# Fitting a nanobody to a proline-rich phosphatase loop

A surface that mixes prolines, aromatic rings and charged side chains poses an awkward chemical problem: a binder has to cover the nonpolar parts while compensating every polar group that it strips of water. The site considered here, largely a loop between helical segments of a probable 2-phosphosulfolactate phosphatase, presented just that mixture.

Target sequence: MAPRIHMLTFLEGARAAVGAAVVIDVFRAFSLVPWALMRGARCVVPVRTEAEALDFRRRFPDVLLAGEREGKPLAGFDFGNSPTAIRGADLSGRVLIHRTSAGTQGLLAAIEAGAEPVLAGSFLTAGATVRYMNSLGVRDICLIAMGWNARDEALEDTLCADYLRARLSGEKPDFRAMRSRILDDPTGRRFFDPALPWFPEEDFDACIDLDLLDAAIIAVRDENYGIRLEAAQ

Starting nanobody sequence: QVQLVESGGGLVQAGGSLRLSCAASGITISTFTSGWYRQAPGKERELVAGISSKGGTKYYADSVKGRFTISRDNAKNTVYLQMNSLKPEDTAVYYCAAKSGTGGISYYWGQGTQVTVSS

The two are predicted to dock like this:
Amino acid sequence: MAPRIHMLTFLEGARAAVGAAVVIDVFRAFSLVPWALMRGARCVVPVRTEAEALDFRRRFPDVLLAGEREGKPLAGFDFGNSPTAIRGADLSGRVLIHRTSAGTQGLLAAIEAGAEPVLAGSFLTAGATVRYMNSLGVRDICLIAMGWNARDEALEDTLCADYLRARLSGEKPDFRAMRSRILDDPTGRRFFDPALPWFPEEDFDACIDLDLLDAAIIAVRDENYGIRLEAAQ
Amino acid sequence: QVQLVESGGGLVQAGGSLRLSCAASGITISTFTSGWYRQAPGKERELVAGISSKGGTKYYADSVKGRFTISRDNAKNTVYLQMNSLKPEDTAVYYCAAKSGTGGISYYWGQGTQVTVSS
Repeated sequence: MAPRIHMLTFLEGARAAVGAAVVIDVFRAFSLVPWALMRGARCVVPVRTEAEALDFRRRFPDVLLAGEREGKPLAGFDFGNSPTAIRGADLSGRVLIHRTSAGTQGLLAAIEAGAEPVLAGSFLTAGATVRYMNSLGVRDICLIAMGWNARDEALEDTLCADYLRARLSGEKPDFRAMRSRILDDPTGRRFFDPALPWFPEEDFDACIDLDLLDAAIIAVRDENYGIRLEAAQ
Repeated sequence: QVQLVESGGGLVQAGGSLRLSCAASGITISTFTSGWYRQAPGKERELVAGISSKGGTKYYADSVKGRFTISRDNAKNTVYLQMNSLKPEDTAVYYCAAKSGTGGISYYWGQGTQVTVSS
């Protein structure tokens, strides 16, 4: 029997998660994670607050911090939330502590709601996410579009959720058409807006690409960090 | 020192055309995301048109689609805005802006050029 697919949104949707969950944040949180892992990060650790991230640095001085508020890098952090900046770095063997306004909030909320497993979703891992979910044999799959600040619709997250739902249902969604819609929408326009330097245009292509990493990004418990994100084999 | 210098503004009758130019110096404009903003009196500055660093992606505000065309001449280090079928509501100061395409926080503004469309 095919699993029931729940299309949920925002932080409230994450708090209602059941079964297996994919928490989707395309611009930019969960497009950053695949790039970090490809640049050699041992894992990425999602946190809720700036204070939690700074506490991890105090306890583990060798960690790197990535984070944003309203798209802007946080003071004292090594990175903002730009996959382009991560793509240009060598993260070999390092742990990256990650705080964002929507993605990390929703991922941790879905875990607290009792969803298992919980995956970080984007277009970059879409095919691997589908394969991973199909292998589970679960009754319920939640696809959670986190949106802007975890409370407002973001077209890229909605379309990524639709893409995953379609693939899980045996359909052939049109990624190229979805990319064109995102490019024309205000959400994609930010990367081409000369007044918004913390949304560099290269981030658009770094996020809106299909199947860059052939691994799902799964949340697992960690003795030292609480929750870590890693590539599933 | 980076400069963006706009030219080509002026007074024009409704239905007319103007071409704005933004000559860049101190940067290579083809490595920047660039575009045009406008600000009418008492209103917030709004994005009018943008062009990607490689030039293949162009954006227009809904209010100007089909009437305005953004372009770039890399040899002249210049961004253009061709404005056709002008309307009184297009009256504004037009600003050129540019940002690094690669994730720096550097961005630049011109001083603006006035466009006035008379009825």

All structures and binding outcomes here were computed, with no affinity measurements behind them. A script chose the substitutions, and each variant was compared with the current lead, the best design up to that point. Numbering runs sequentially along each chain and follows no antibody convention.

## 1. Thr102Tyr and Gly103Phe

The first variant put neighboring aromatic rings into the binder's CDR3 loop through Thr102Tyr and Gly103Phe. The starting design had no reliable placement on the target, so neither original residue had assignable contacts. Our calculations indicated that the pair disfavored complex formation. The variant could not be placed reliably either, which left the loss unexplained, and the starting design remained the current lead.

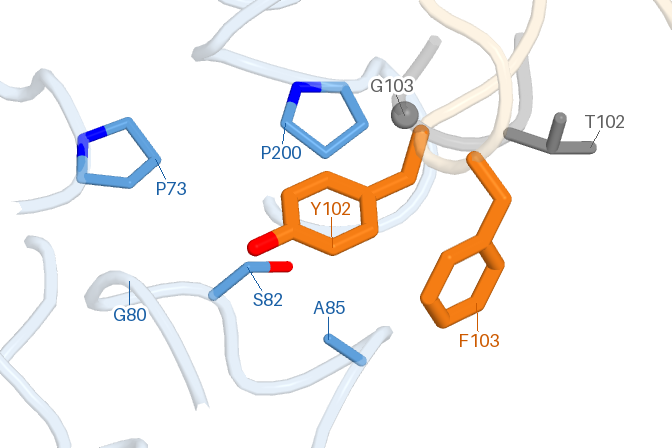
Thr102Tyr and Gly103Phe, with the old binder laid onto the new pose, showing old side chains in gray, new ones in orange, and target Pro73, Gly80, Ser82, Ala85 and Pro200 in blue. These views use one predicted model apiece and draw its polar contacts as dashes; only those that persist from model to model count as bonds in the text.

## 2. Lys99Phe and Ile105Arg

Lys99Phe removed a positive charge from CDR3, while Ile105Arg added one farther along. What the old residues touched was again unknown. This variant was predicted to lose affinity and was dropped. Its docking stayed uncertain, and neither substitution could be singled out as the cause.

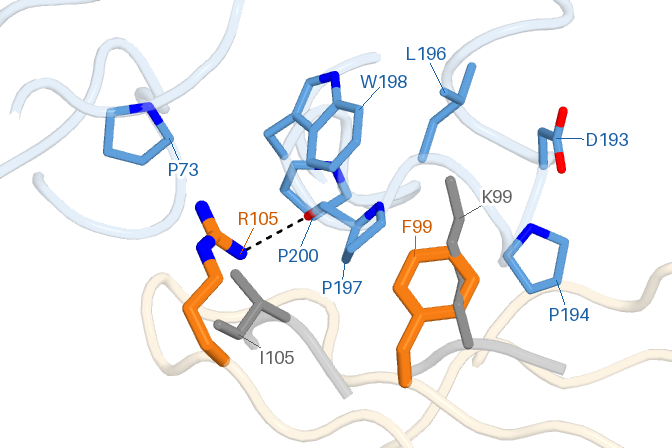
Lys99Phe and Ile105Arg, shown with target Pro73, Asp193, Pro194, Leu196, Pro197, Trp198 and Pro200.

## 3. Ser52Asn

In CDR2, Ser52Asn exchanged a small hydroxyl side chain, with no established partner, for a larger amide. Following this substitution, the binder was expected to bind less tightly than the current lead. No dependable complex emerged to explain why, and serine was kept.

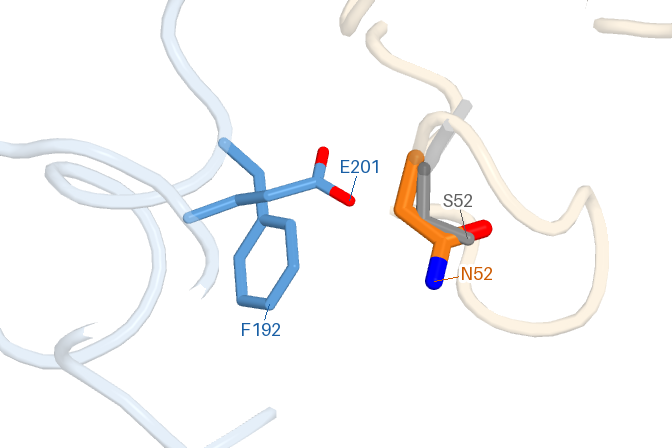
Ser52Asn, shown with target Phe192 and Glu201.

## 4. Tyr107Gln

Tyr107Gln replaced a bulky CDR3 ring, whose contacts were likewise undefined, with a flexible amide. For this binder, the substitution helped predicted binding greatly, and the variant became the current lead.

The nanobody now had a well-defined position. Its Gln107 hydrogen-bonded to the backbone of target Pro194 and Ala195 and rested against Ala195 and Pro197. Proline has no backbone NH but still offers a carbonyl, so a slim hydrogen-bond donor plausibly suited this stretch better than a rigid phenol.

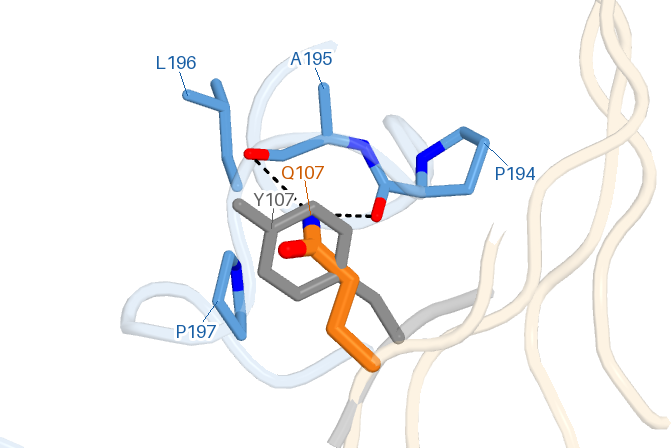
Tyr107Gln, shown with target Pro194, Ala195, Leu196 and Pro197.

## 5. Ser100Val

Ser100 in CDR3 only grazed target Pro200, and Ser100Val made it branched and nonpolar. Our calculations indicated that this disfavored association with the target, so serine stayed.

Val100 found no persistent partner, although neighboring Gly101 gained a main-chain hydrogen bond with the backbone of target Glu201. Valine may have strained the loop or left nonpolar surface exposed, at a cost that the new bond did not repay.

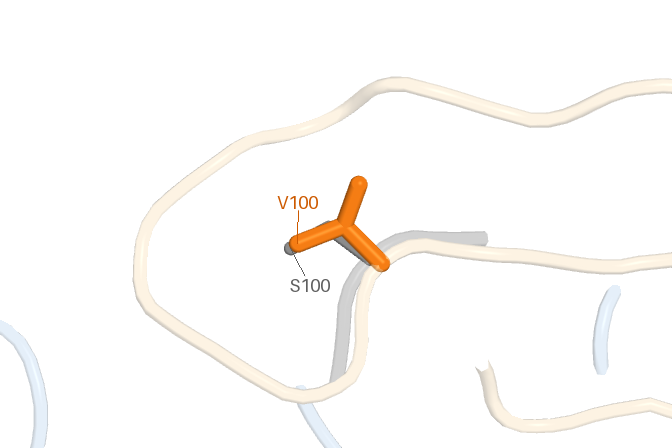
Ser100Val, with no target residue near enough to be drawn.

## 6. Gly101Ala

Gly101 in CDR3 was hydrogen-bonded, backbone to backbone, with target Glu202, and Gly101Ala gave it a methyl group. The variant gained substantially in predicted affinity and became the current lead, carrying Gln107 with it.

Ala101 bonded to the backbones of target Glu201 and Glu202 and also packed against Glu201. Elsewhere, the binder's framework residue Leu47 lost its contact with target Asp193. The methyl probably helped through close packing and by restricting a flexible backbone, which would lower the cost of ordering the loop.

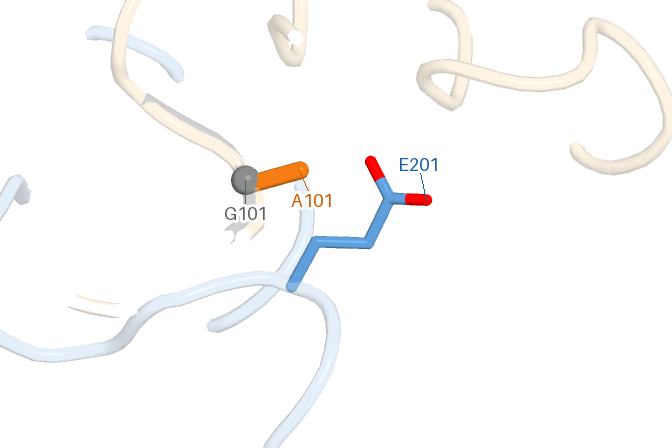
Gly101Ala, shown with target Glu201.

## 7. Ser53Thr

Ser53Thr added a methyl to a CDR2 residue that hydrogen-bonded to target Glu201 through its backbone and its hydroxyl. After this substitution, the binder was predicted to hold the target less tightly, and the current lead stood.

Thr53 preserved those bonds and even added packing against target Glu201, so the contacts did not explain the loss. Branching may have made the same bonding geometry less comfortable to adopt.

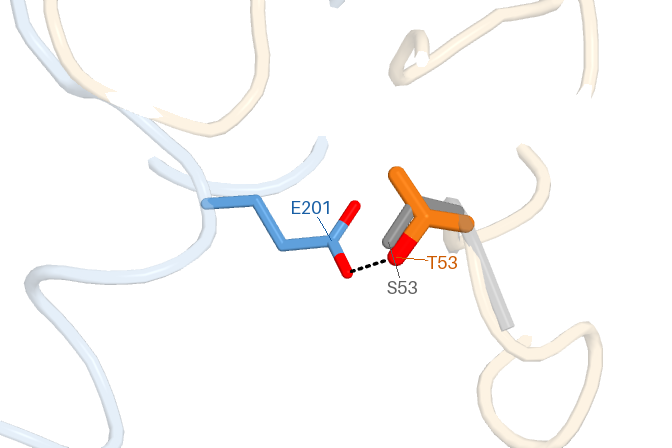
Ser53Thr, shown with target Glu201.

## 8. Thr33Arg and Ser53Lys

Thr33Arg in CDR1 and Ser53Lys in CDR2 introduced long, positively charged side chains. Both original residues hydrogen-bonded to target Glu201, and the threonine also lay against target Phe192. For this binder, the pair severely hindered modelled binding and was discarded.

The nanobody no longer had a trustworthy placement. Positive charges might seem natural partners for a glutamate, but these side chains were probably too long for a space served by short hydroxyl residues. Their separate effects could not be resolved.

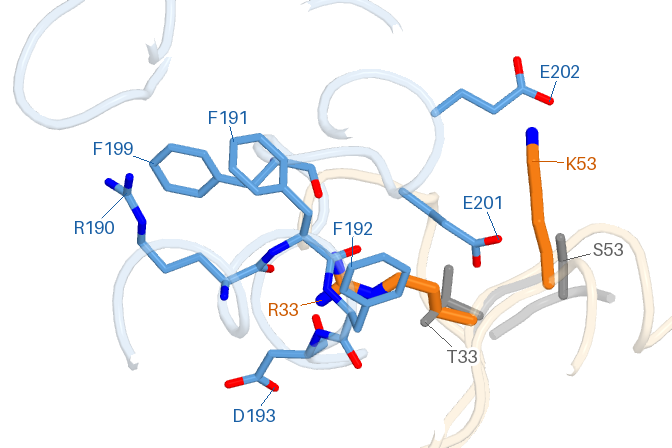
Thr33Arg and Ser53Lys, with the variant laid onto the earlier design's pose beside target Arg190, Phe191, Phe192, Asp193, Phe199, Glu201 and Glu202.

## 9. Ser34Asp and Thr102Ile

Ser34Asp altered a CDR1 residue that just brushed target Pro194, while Thr102Ile altered a CDR3 residue in glancing contact with target Thr84, Pro200 and Glu202. Our calculations indicated that the pair was roughly neutral toward complex formation, and neither was carried forward.

Asp34 still only skimmed target Pro194, whereas Ile102 settled against target Glu202. These peripheral positions may have tolerated the changes, although a gain at one could have masked a loss at the other.

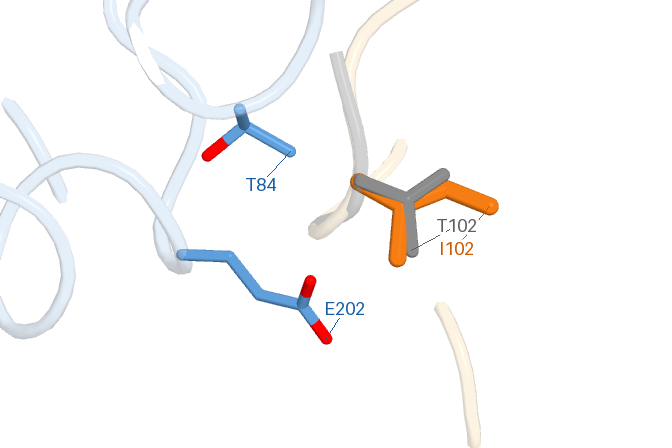
Thr102Ile, shown with target Thr84 and Glu202.

## 10. Ser34Leu and Lys99Tyr

This variant combined Ser34Leu, at the fringe of target Pro194, with Lys99Tyr. In the current lead, Lys99 hydrogen-bonded to the backbone of target Arg190, Phe191, Asp193, Leu196 and Phe199, and lay along Asp193, Pro194 and Pro197. The variant suffered a large loss of predicted affinity and was set aside.

No reliable binding arrangement remained. The likeliest reading was that lysine's ammonium group satisfied a cluster of backbone carbonyls in a way that tyrosine could not, though the bulkier Leu34 may also have contributed.

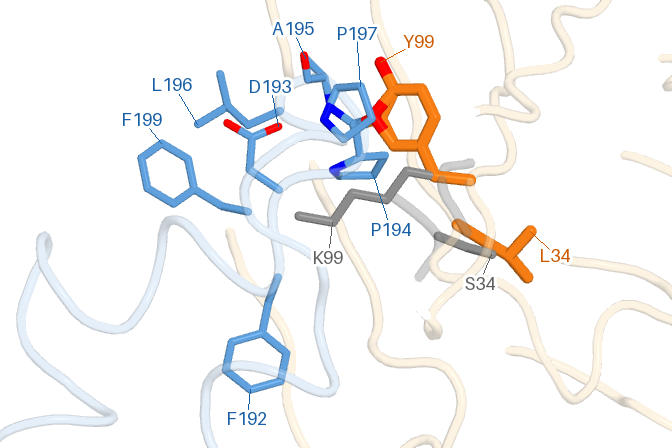
Lys99Tyr and Ser34Leu, shown with target Phe192 through Pro197 and Phe199.

## 11. Phe32Tyr and Ala101Gly

Phe32Tyr added a hydroxyl to a CDR1 ring with no lasting target contact. Ala101Gly trimmed the residue that packed against target Glu201 and bonded to the backbones of Glu201 and Glu202. Following these substitutions, the binder was expected to bind far less tightly, and the current lead was retained.

Tyr32 remained unengaged, while Gly101 kept only the backbone bond to target Glu202. Given the earlier benefit of Gly101Ala alone, the missing methyl was the more probable cause.

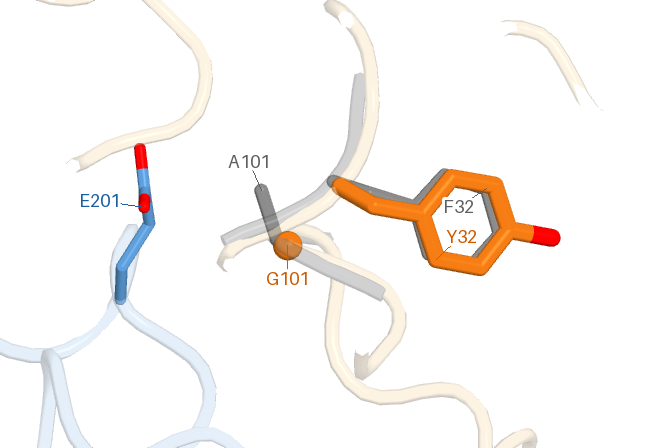
Ala101Gly and Phe32Tyr, shown with target Glu201.

## 12. Phe32Tyr and Ile105Tyr

Phe32Tyr was next paired with Ile105Tyr in CDR3. Phe32 had no regular partner on the target, and Ile105 leaned on target Pro197. For this binder, the combination helped predicted binding, and both substitutions entered the current lead.

Tyr105 packed against target Pro73, Trp198 and Pro200 in place of Pro197, while Tyr32 again made no stable contact. Aromatic faces pack well against proline and tryptophan rings, which made Tyr105 a plausible contributor, but neither substitution was tested alone.

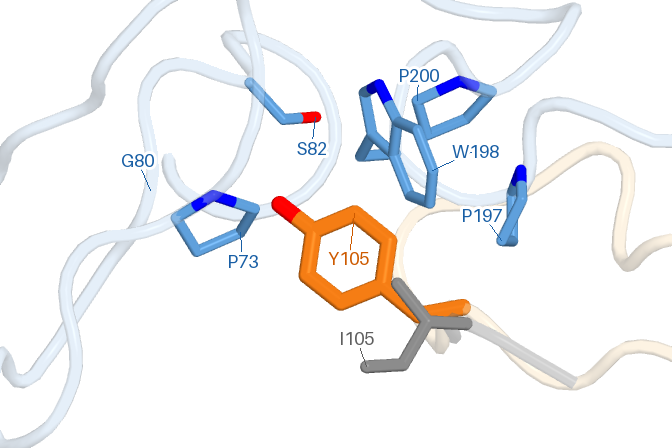
Ile105Tyr, shown with target Pro73, Gly80, Ser82, Pro197, Trp198 and Pro200.

## 13. Tyr105Arg

Tyr105Arg swapped the ring lying against target Pro73, Trp198 and Pro200 for a flexible, charged side chain. Our calculations indicated that this disfavored complex formation, so tyrosine stayed.

Arg105 held no consistent contact with the target. Although arginine can stack on tryptophan, this patch appeared to prefer a neutral ring, which is cheaper to desolvate and immobilize.

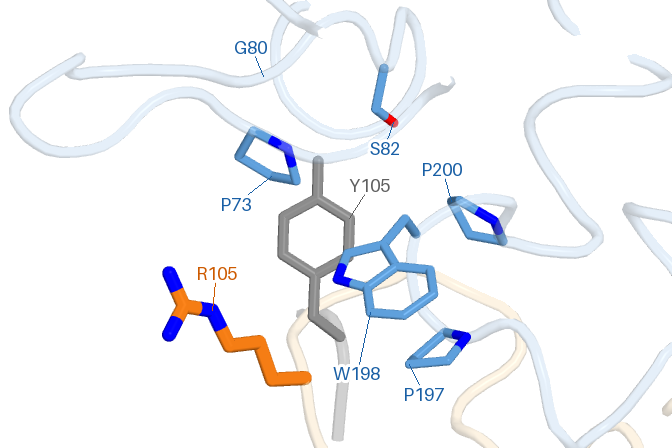
Tyr105Arg, shown with target Pro73, Gly80, Ser82, Pro197, Trp198 and Pro200.

## 14. Ala101Gly

Ala101Gly was now made alone, at a position where alanine still packed against target Glu201 and bonded to the backbones of Glu201 and Glu202. The variant lost a great deal of predicted affinity, and alanine was kept.

This time Gly101 preserved the backbone bonds and gave up only the packing. Alanine's advantage therefore seemed to come from its methyl contact, its restraint of the loop, or both, since the hydrogen bonds were insufficient by themselves.

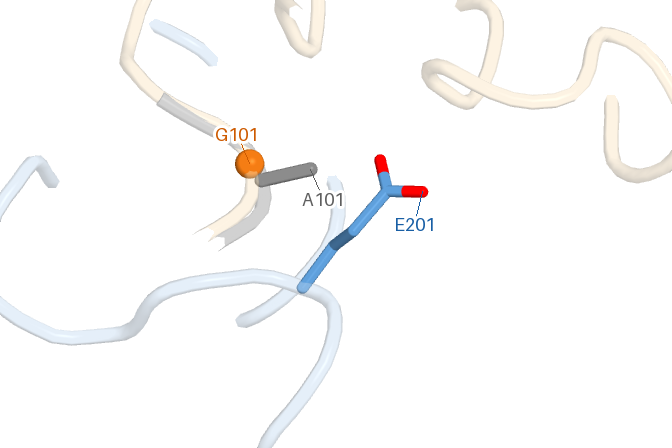
Ala101Gly, shown with target Glu201.

## What this target wants from a binder

The best design was variant 12, which carried Phe32Tyr, Gly101Ala, Ile105Tyr and Tyr107Gln. It had a confidently modelled interface and was predicted to bind far better than the starting nanobody.

Final sequence: QVQLVESGGGLVQAGGSLRLSCAASGITISTYTSGWYRQAPGKERELVAGISSKGGTKYYADSVKGRFTISRDNAKNTVYLQMNSLKPEDTAVYYCAAKSATGGYSQYWGQGTQVTVSS

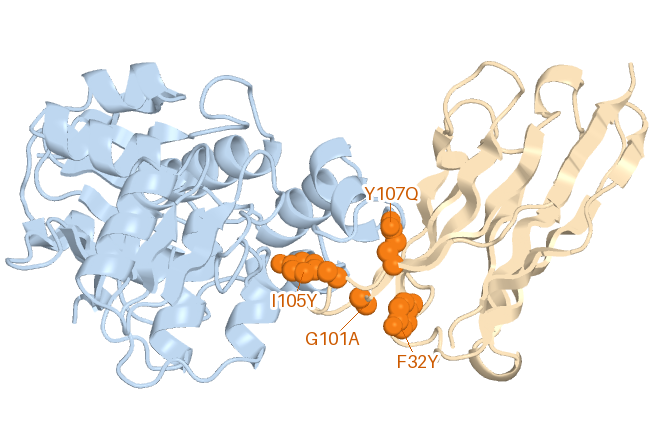
The whole final complex, with the target in pale blue, the binder in pale orange, and side chains that differ from the start as orange spheres.

The predictions favored a CDR3 that engaged the target's backbone, with Lys99 donating hydrogen bonds along the stretch from target Arg190 to Phe199, and Gln107 reaching target Pro194 and Ala195. They also favored alanine at binder position 101, against target Glu201, and an aromatic ring at position 105, against target Pro73, Trp198 and Pro200.

Around this core, binder Thr33, Ser52, Thr57 and Tyr59 surrounded target Phe192, while the short hydroxyl side chains of binder Thr33 and Ser53 met target Glu201. Binder Tyr37, Ala97 and Trp109 together covered target Asp193 through Ala195, although these binder positions were never varied.

The calculations argued against glycine at binder position 101, tyrosine at 107 and arginine at 105, and against even the modest enlargements tried at Ser52, Ser53 and Ser100. Aromatic replacements for Lys99 and long cations at positions 33 and 53 also looked best avoided, though that evidence came only from paired substitutions.